# Editing a minibinder against prephenate dehydrogenase

The target is prephenate dehydrogenase from Idiomarinaceae.

Target sequence: MSDNLETVENKLQEHLQQLYRQVIDADQYLDDLRQQGKAKFQGIFAEQTVFESTGNRFQPYLNEIAANFEKWQHDKEDEQQLQLLVQQLQLMTETLARLKVIRQAG

Starting binder sequence: SEAEERMLIAAFEIFLSSRDLEFLEAAYDILKDIVGQTPTPRYIRLLRRFERHMREVRREDARRARRNQ

Folding the sequences together gives this model.
Amino acid sequence: MSDNLETVENKLQEHLQQLYRQVIDADQYLDDLRQQGKAKFQGIFAEQTVFESTGNRFQPYLNEIAANFEKWQHDKEDEQQLQLLVQQLQLMTETLARLKVIRQAG
Amino acid sequence: SEAEERMLIAAFEIFLSSRDLEFLEAAYDILKDIVGQTPTPRYIRLLRRFERHMREVRREDARRARRNQ
């Protein structure tokens, strides 16, 4: 395995570890909104084609990312698997960031 | 290898579509490590693309902040 692939693998794993904490906080916030009668989500993401999961919580989507990361770890030559993983990470990270901005404004 | 480089370039180009500065800075740090290990012209050009994009995002944020004063 090249040093560059190892660098990417290590950084992706660090990012996933950070996402676990963010997802717990985000899902708690969504649960709080539902208790207040403010739930607007039928799903976490609008139209998208990168996740098979569906739902109104982040955790299942993060579990899908983690599973796909593990698949890529076992076949690092799989360019399509890496592209899918990166697209999923981007969408998750940007959605959590938008949610954080919304929470801070309110 | 050339196949590895192509794969990683494609992945970072996906990251480059983001306008979230924190996300871009994290990706940029990874790319800096790659360039330090393997300073090919394609990786160096990609690093410069990240720097330009991040400057533009910062300019947009600054313009927004002035409007909100």

All structures and binding outcomes described here are computed predictions, not measurements.

## Candidate 1: E4S, M7Q and F23Q

With E4S and M7Q in helix 1 and F23Q in helix 2, the binder ranks far worse than the starting design. Originally, binder Glu4 hydrogen-bonds to target Ser2 and rests on Leu5, binder Met7 lies against target Glu77, Glu79 and Leu82, and binder Phe23 covers target Gln90 and Thr93. The candidate cannot be placed reliably on the target. Loss of nonpolar surface may contribute, but the effects cannot be separated, and all three edits are dropped.

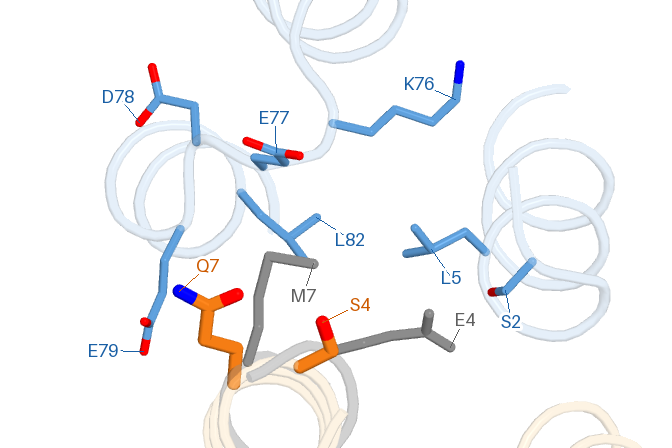
M7Q and E4S, laid onto the earlier pose near target Ser2, Leu5, Glu77, Glu79 and Leu82, with old side chains in gray, new ones in orange and target residues in blue. In every panel, a dashed line is a polar contact in that particular model; only those that persist from model to model count as bonds in the text.

## Candidate 2: D33E

The helix 2 edit D33E is predicted to improve binding. Binder Asp33 only grazes target Thr7, whereas Glu33 settles against it. Glutamate carries the same charge on a chain one methylene longer, so the benefit probably comes from reach. This candidate becomes the best design so far.

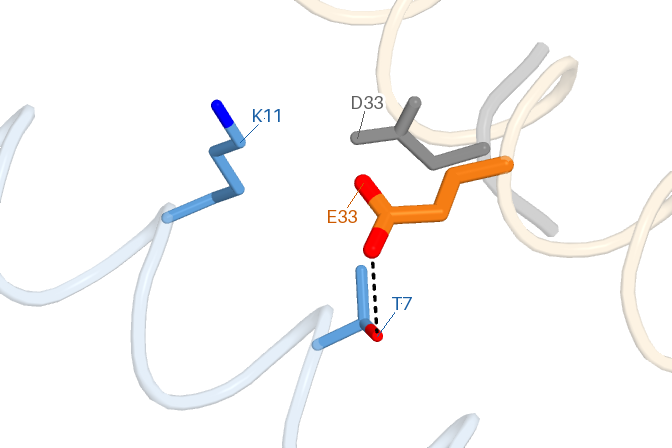
D33E beside target Thr7 and Lys11.

## Candidate 3: Y43V

Predicted affinity decreases sharply with Y43V, in helix 3. Binder Tyr43 makes only glancing contact with target Asn4, yet the valine version has no dependable bound arrangement. That contact does not explain so large a loss. The ring may support the binder's own fold, and Tyr43 stays.

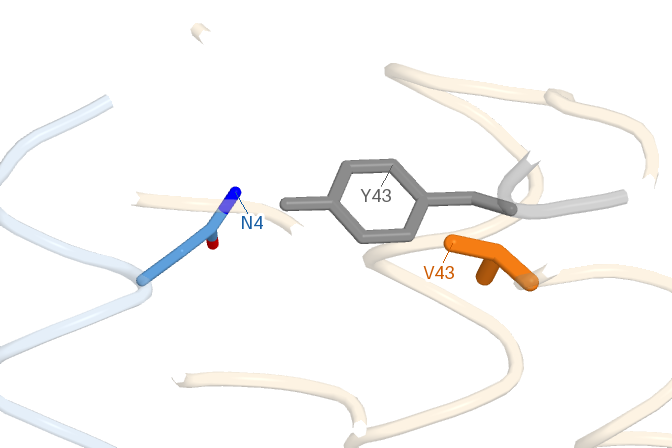
Y43V near target Asn4.

## Candidate 4: I34T

I34T, in helix 2, is predicted to be very harmful. Binder Ile34 rests against target Asn4, and with threonine the binder's placement becomes uncertain. Both side chains are beta-branched, but threonine is smaller and carries a hydroxyl, which suggests that this position needs nonpolar bulk. The edit is discarded.

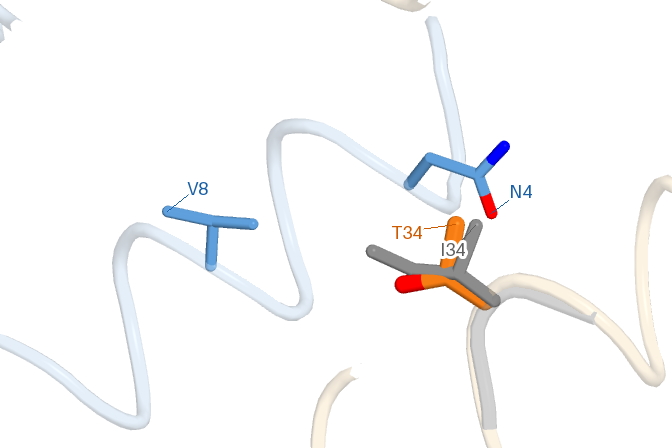
I34T, laid onto the earlier pose, with target Asn4 and Val8.

## Candidate 5: R6Y, M7H and S17P

Combining R6Y, M7H and S17P in helix 1 greatly reduces predicted binding. Beforehand, binder Arg6 brushes target Glu79, binder Met7 sits against target Glu77, Glu79 and Leu82, and binder Ser17 hydrogen-bonds to target Gln90. Afterward, no trustworthy complex emerges. Proline lacks both serine's hydroxyl and the backbone NH that helices use, making it a plausible cause, but either other edit could also be responsible. None is kept.

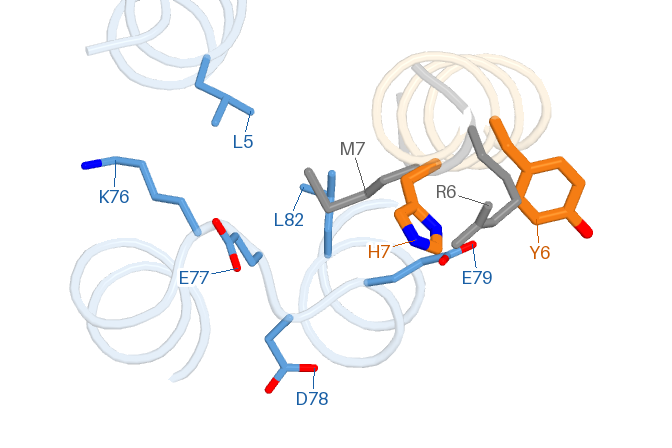
M7H and R6Y, laid onto the earlier pose, with target Leu5, Lys76 through Glu79, and Leu82.

## Candidate 6: E4K

On its own, E4K ranks far worse than the best design so far. It replaces the helix 1 glutamate that engages target Ser2 and Leu5, and the binder no longer docks convincingly. These target residues lie at the start of a helix, where negative charge and hydrogen-bond acceptors are generally welcome. Lysine's side chain offers neither, which may explain the loss. Glu4 remains.

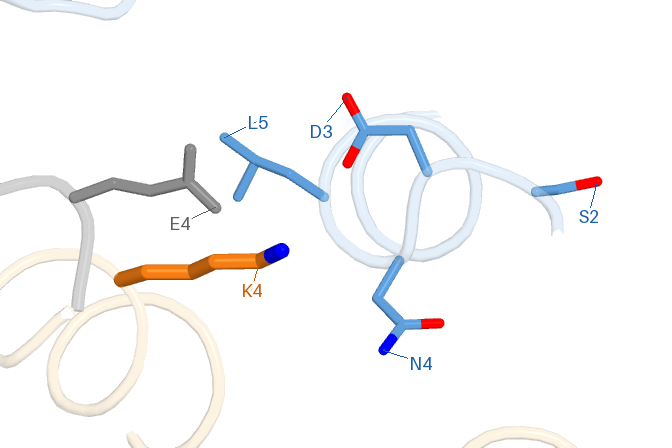
E4K beside target Ser2, Asp3, Asn4 and Leu5.

## Candidate 7: M7R

The single edit M7R, in helix 1, is predicted to diminish binding severely. Binder Met7 touches target Glu77 and Glu79, so a positive charge might seem attractive, but it also touches the nonpolar Leu82. Methionine may suit that mixed surface better in this design, although the arginine complex is too uncertain to show what changes. The edit is set aside.

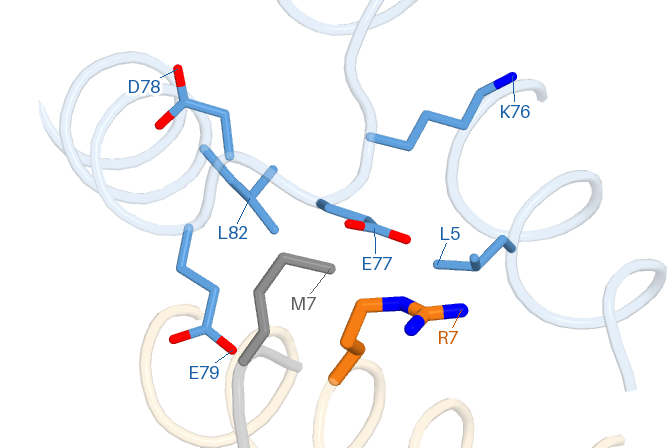
M7R among target Leu5, Glu77, Glu79 and Leu82.

## Candidate 8: S17N

Predicted binding is essentially unchanged by S17N, at the end of helix 1. Binder Ser17 hydrogen-bonds to target Gln90, while Asn17 hardly reaches it. That bond therefore seems to contribute little by itself. With no gain, the best design so far keeps its serine.

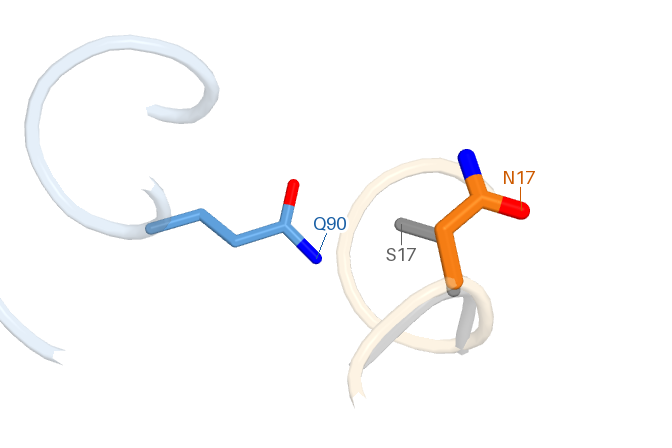
S17N next to target Gln90.

## Candidate 9: I14A

The candidate carrying I14A, in helix 1, ranks worse. Binder Ile14 lies across target Gln83, Val86 and Gln87 and makes a backbone hydrogen bond to target Gln90. Ala14 retains only faint contact with Gln83, Val86 and Gln90. A methyl group is probably too small to cover this stretch of target helix, where even the glutamines offer carbon surface for packing. Ile14 is retained.

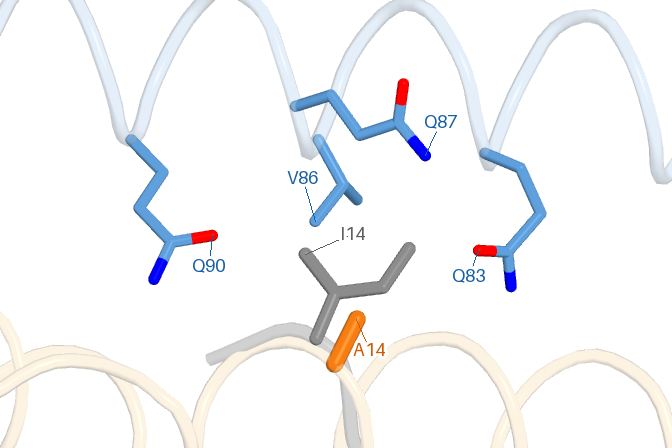
I14A facing target Gln83, Val86, Gln87 and Gln90.

## Candidate 10: Q37R

Q37R, in helix 2, is predicted to be harmless but brings no clear benefit. Binder Gln37 leans on target Asp3 and hydrogen-bonds to target Thr7. Arg37 does the same and adds a hydrogen bond to target Asn4, while binder Arg6 gains a salt bridge with target Glu79. New polar contacts displace interactions with water, which may cancel their value here. The edit is not carried forward.

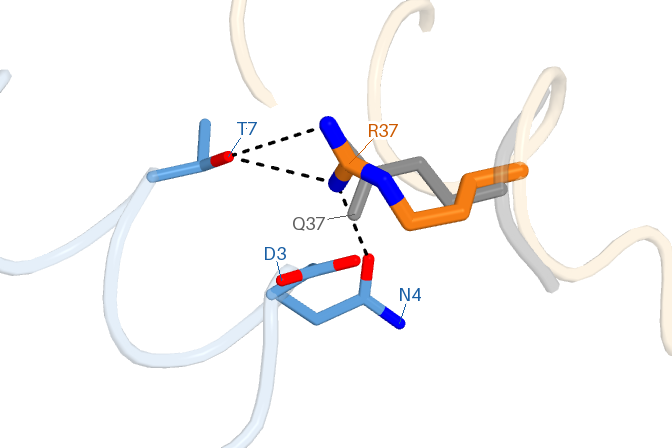
Q37R with target Asp3, Asn4 and Thr7.

## Candidate 11: F23E

With F23E in helix 2, predicted affinity decreases. In the best design so far, binder Phe23 spans target His15, Gln90 and Thr93. Glu23 holds only His15, through packing and a hydrogen bond, and the binder shifts on the target.

In the new position, binder Arg6 forms a salt bridge with target Glu79, and binder Leu8 meets target Asn4 and Val8. However, binder Glu4, Met7 and Ala11 lose their respective contacts with target Ser2, Glu77 and Leu82. The broad ring appears to seat the binder in a way that a carboxylate cannot, and Phe23 stays.

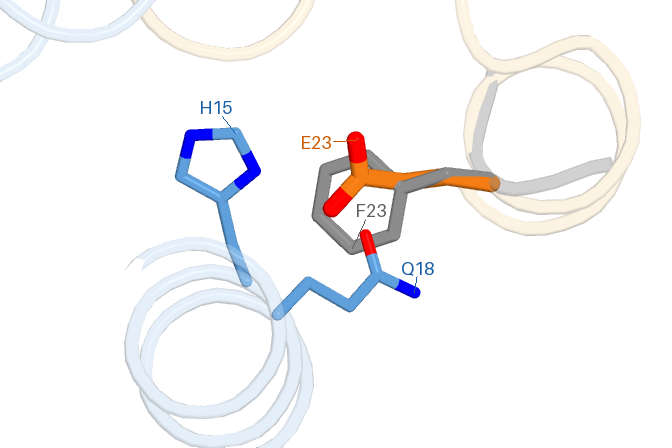
F23E near target His15 and Gln18, with the old binder laid onto the new pose.

## Candidate 12: F15V

F15V, in helix 1, is predicted to boost binding greatly. Binder Phe15 presses against target Val86, which Val15 only skims. Elsewhere, binder Phe23 gains contact with target Leu89, binder Ile14 loses its backbone hydrogen bond to target Gln90, and binder Gln37 leaves target Asp3.

Removing a bulky ring may let the helices fit together more comfortably, though the contacts alone do not account for the size of the gain. The best design so far now carries D33E and F15V.

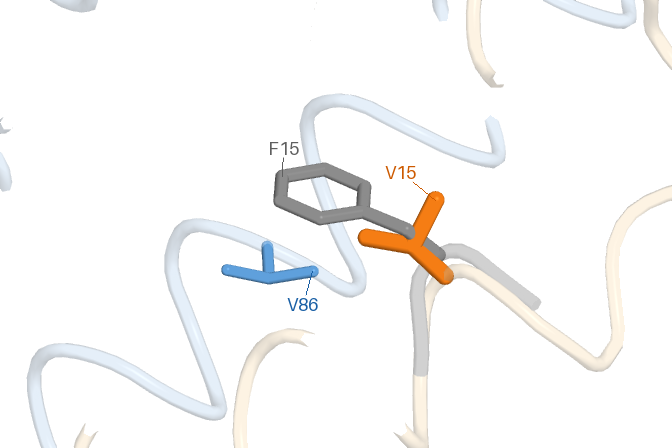
F15V opposite target Val86.

## Candidate 13: M7R, R19D and D20N

Together, M7R in helix 1 and R19D and D20N in the following loop leave predicted binding about the same. Binder Arg7 keeps methionine's contacts with target Glu77 and Glu79 but not Leu82. Binder Asp19 gives up arginine's light touch on target Glu94, while binder Asn20 rests on Glu94 as aspartate did. The hydrogen bond from binder Ser17 to target Gln90 also disappears.

M7R alone ranks far worse in candidate 7, so its cost evidently depends on context. Either F15V or the loop edits could make the difference. None of the three new edits is adopted.

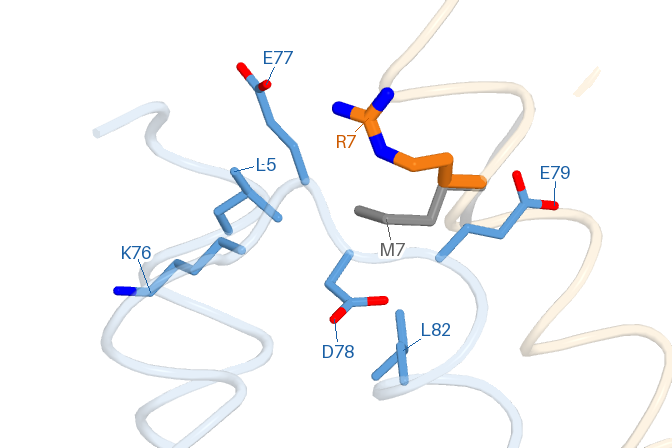
M7R with target Leu5, Lys76 through Glu79, and Leu82.

## Candidate 14: E4K

Made in the design that now contains Val15, E4K strongly reduces predicted binding. Binder Glu4 hydrogen-bonds to target Ser2 and lies against Leu5, whereas Lys4 finds no lasting partner on the target. Binder Gln37 also loses the hydrogen bond it makes to target Asn4 in this background. A large loss in two different designs strengthens the inference that lysine suits this site poorly, and Glu4 is kept.

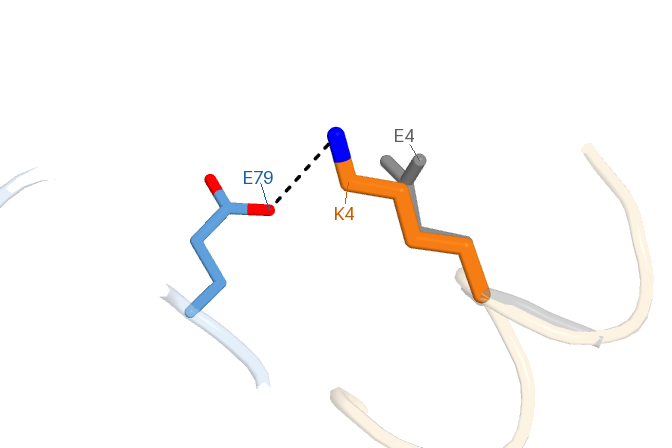
E4K and target Glu79, with the old binder laid onto the new pose.

## Candidate 15: S17T, D20L and A26F

The combination of S17T in helix 1, D20L in the loop and A26F in helix 2 is predicted to be helpful. Binder Thr17 preserves the hydrogen bond to target Gln90. Binder Leu20 covers target Thr93, Glu94 and Ala97, where aspartate met only Glu94. Binder Phe26 reaches target Lys11, Leu12 and His15, where alanine had no consistent contact.

Wider nonpolar coverage is a likely explanation, perhaps helped by removing a negative charge beside target Glu94. No edit is tested alone, so the credit belongs to the set. All three join the best design so far.

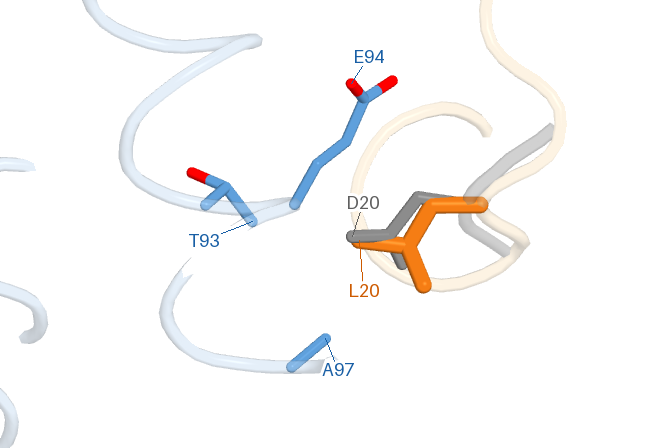
D20L against target Thr93, Glu94 and Ala97.

## Candidate 16: Q37K

Predicted affinity holds roughly steady with Q37K, in helix 2. Binder Gln37 hydrogen-bonds to target Asn4 and Thr7, and Lys37 keeps only the bond to Thr7. Meanwhile, binder Met7 picks up contact with target Lys76. Taken with Q37R, this suggests that several long polar side chains serve similarly here. Gln37 stays.

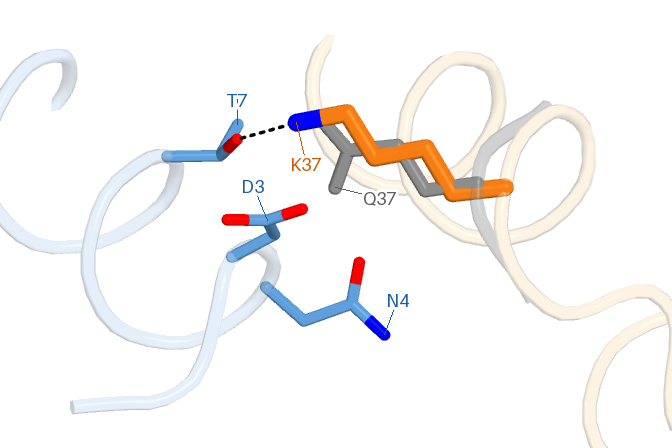
Q37K beside target Asp3, Asn4 and Thr7.

## Candidate 17: E4H

E4H, in helix 1, ranks about level with the best design so far. Binder His4 keeps glutamate's contact with target Leu5 and trades the hydrogen bond to target Ser2 for packing and a hydrogen bond with target Glu77. Binder Met7 gains contact with target Leu5, and binder Leu8 with target Asn4 and Val8, while binder Gln37 loses its bond to Asn4.

A negative charge is therefore not essential at position 4, at least in this design. Histidine may be tolerated because it both covers Leu5 and finds a polar partner. The edit is not carried forward.

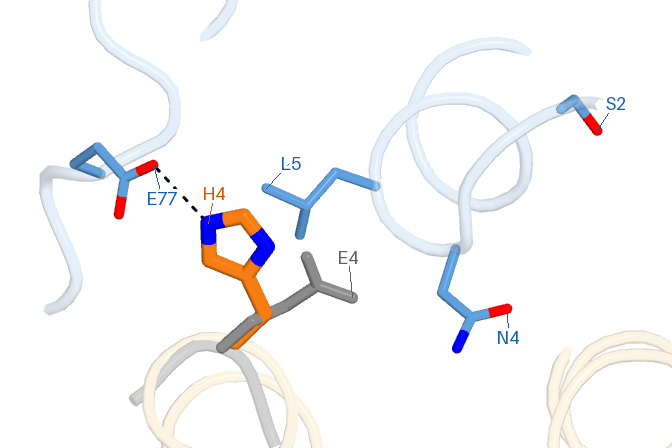
E4H among target Ser2, Asn4, Leu5 and Glu77.

## The final design

The best design overall is candidate 15, which carries F15V, S17T, D20L, A26F and D33E. It ranks far better than the start, and its interface is predicted with confidence.

Final binder sequence: SEAEERMLIAAFEIVLTSRLLEFLEFAYDILKEIVGQTPTPRYIRLLRRFERHMREVRREDARRARRNQ

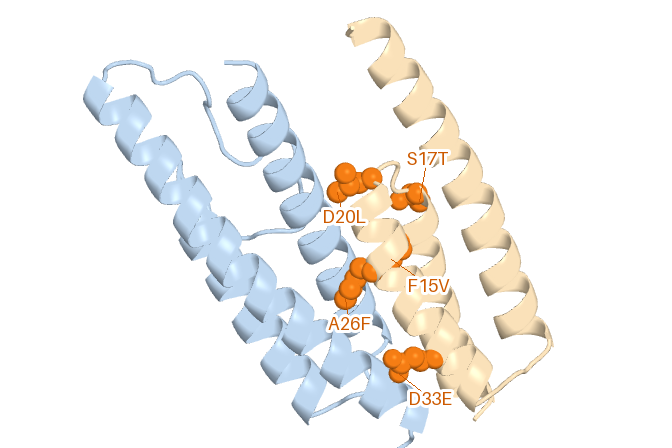
The whole final complex, with the target in pale blue, the binder in pale orange and side chains that differ from the start as orange spheres.

## What this target wants from a binder

The predictions favor broad nonpolar coverage from the binder's first two helices and the loop between them. On helix 1, that means a substantial aliphatic side chain at position 14, against target Gln83, Val86 and Gln87, but valine in preference to phenylalanine at 15. Binder Met7 and Ala11 cover target Leu82, and binder Leu8 meets target Leu5. On helix 2, the favored residues are an aromatic at 23, over target Leu89, Gln90 and Thr93, and isoleucine at 34, against target Asn4, with binder Ile30 covering target Val8 and Lys11. Binder Leu20 and Phe26 extend this surface and are favored as a set with Thr17.

Among the binder's polar positions, 33 favors the reach of glutamate, which in the final model touches target Thr7 and forms a salt bridge with Lys11. Position 4 accepts glutamate or histidine, each combining a hydrogen bond with contact on target Leu5. Position 17 tolerates small polar residues and position 37 long ones. Binder Ser18 and Thr38 hydrogen-bond to target Glu94 and Asn4, respectively, though neither is varied.

The predictions argue against lysine at binder position 4, alanine at 14, glutamate at 23 and threonine at 34, and they make arginine at 7 a risk that depends on the rest of the sequence. They also favor keeping binder Tyr43 over valine, even though it scarcely meets the target.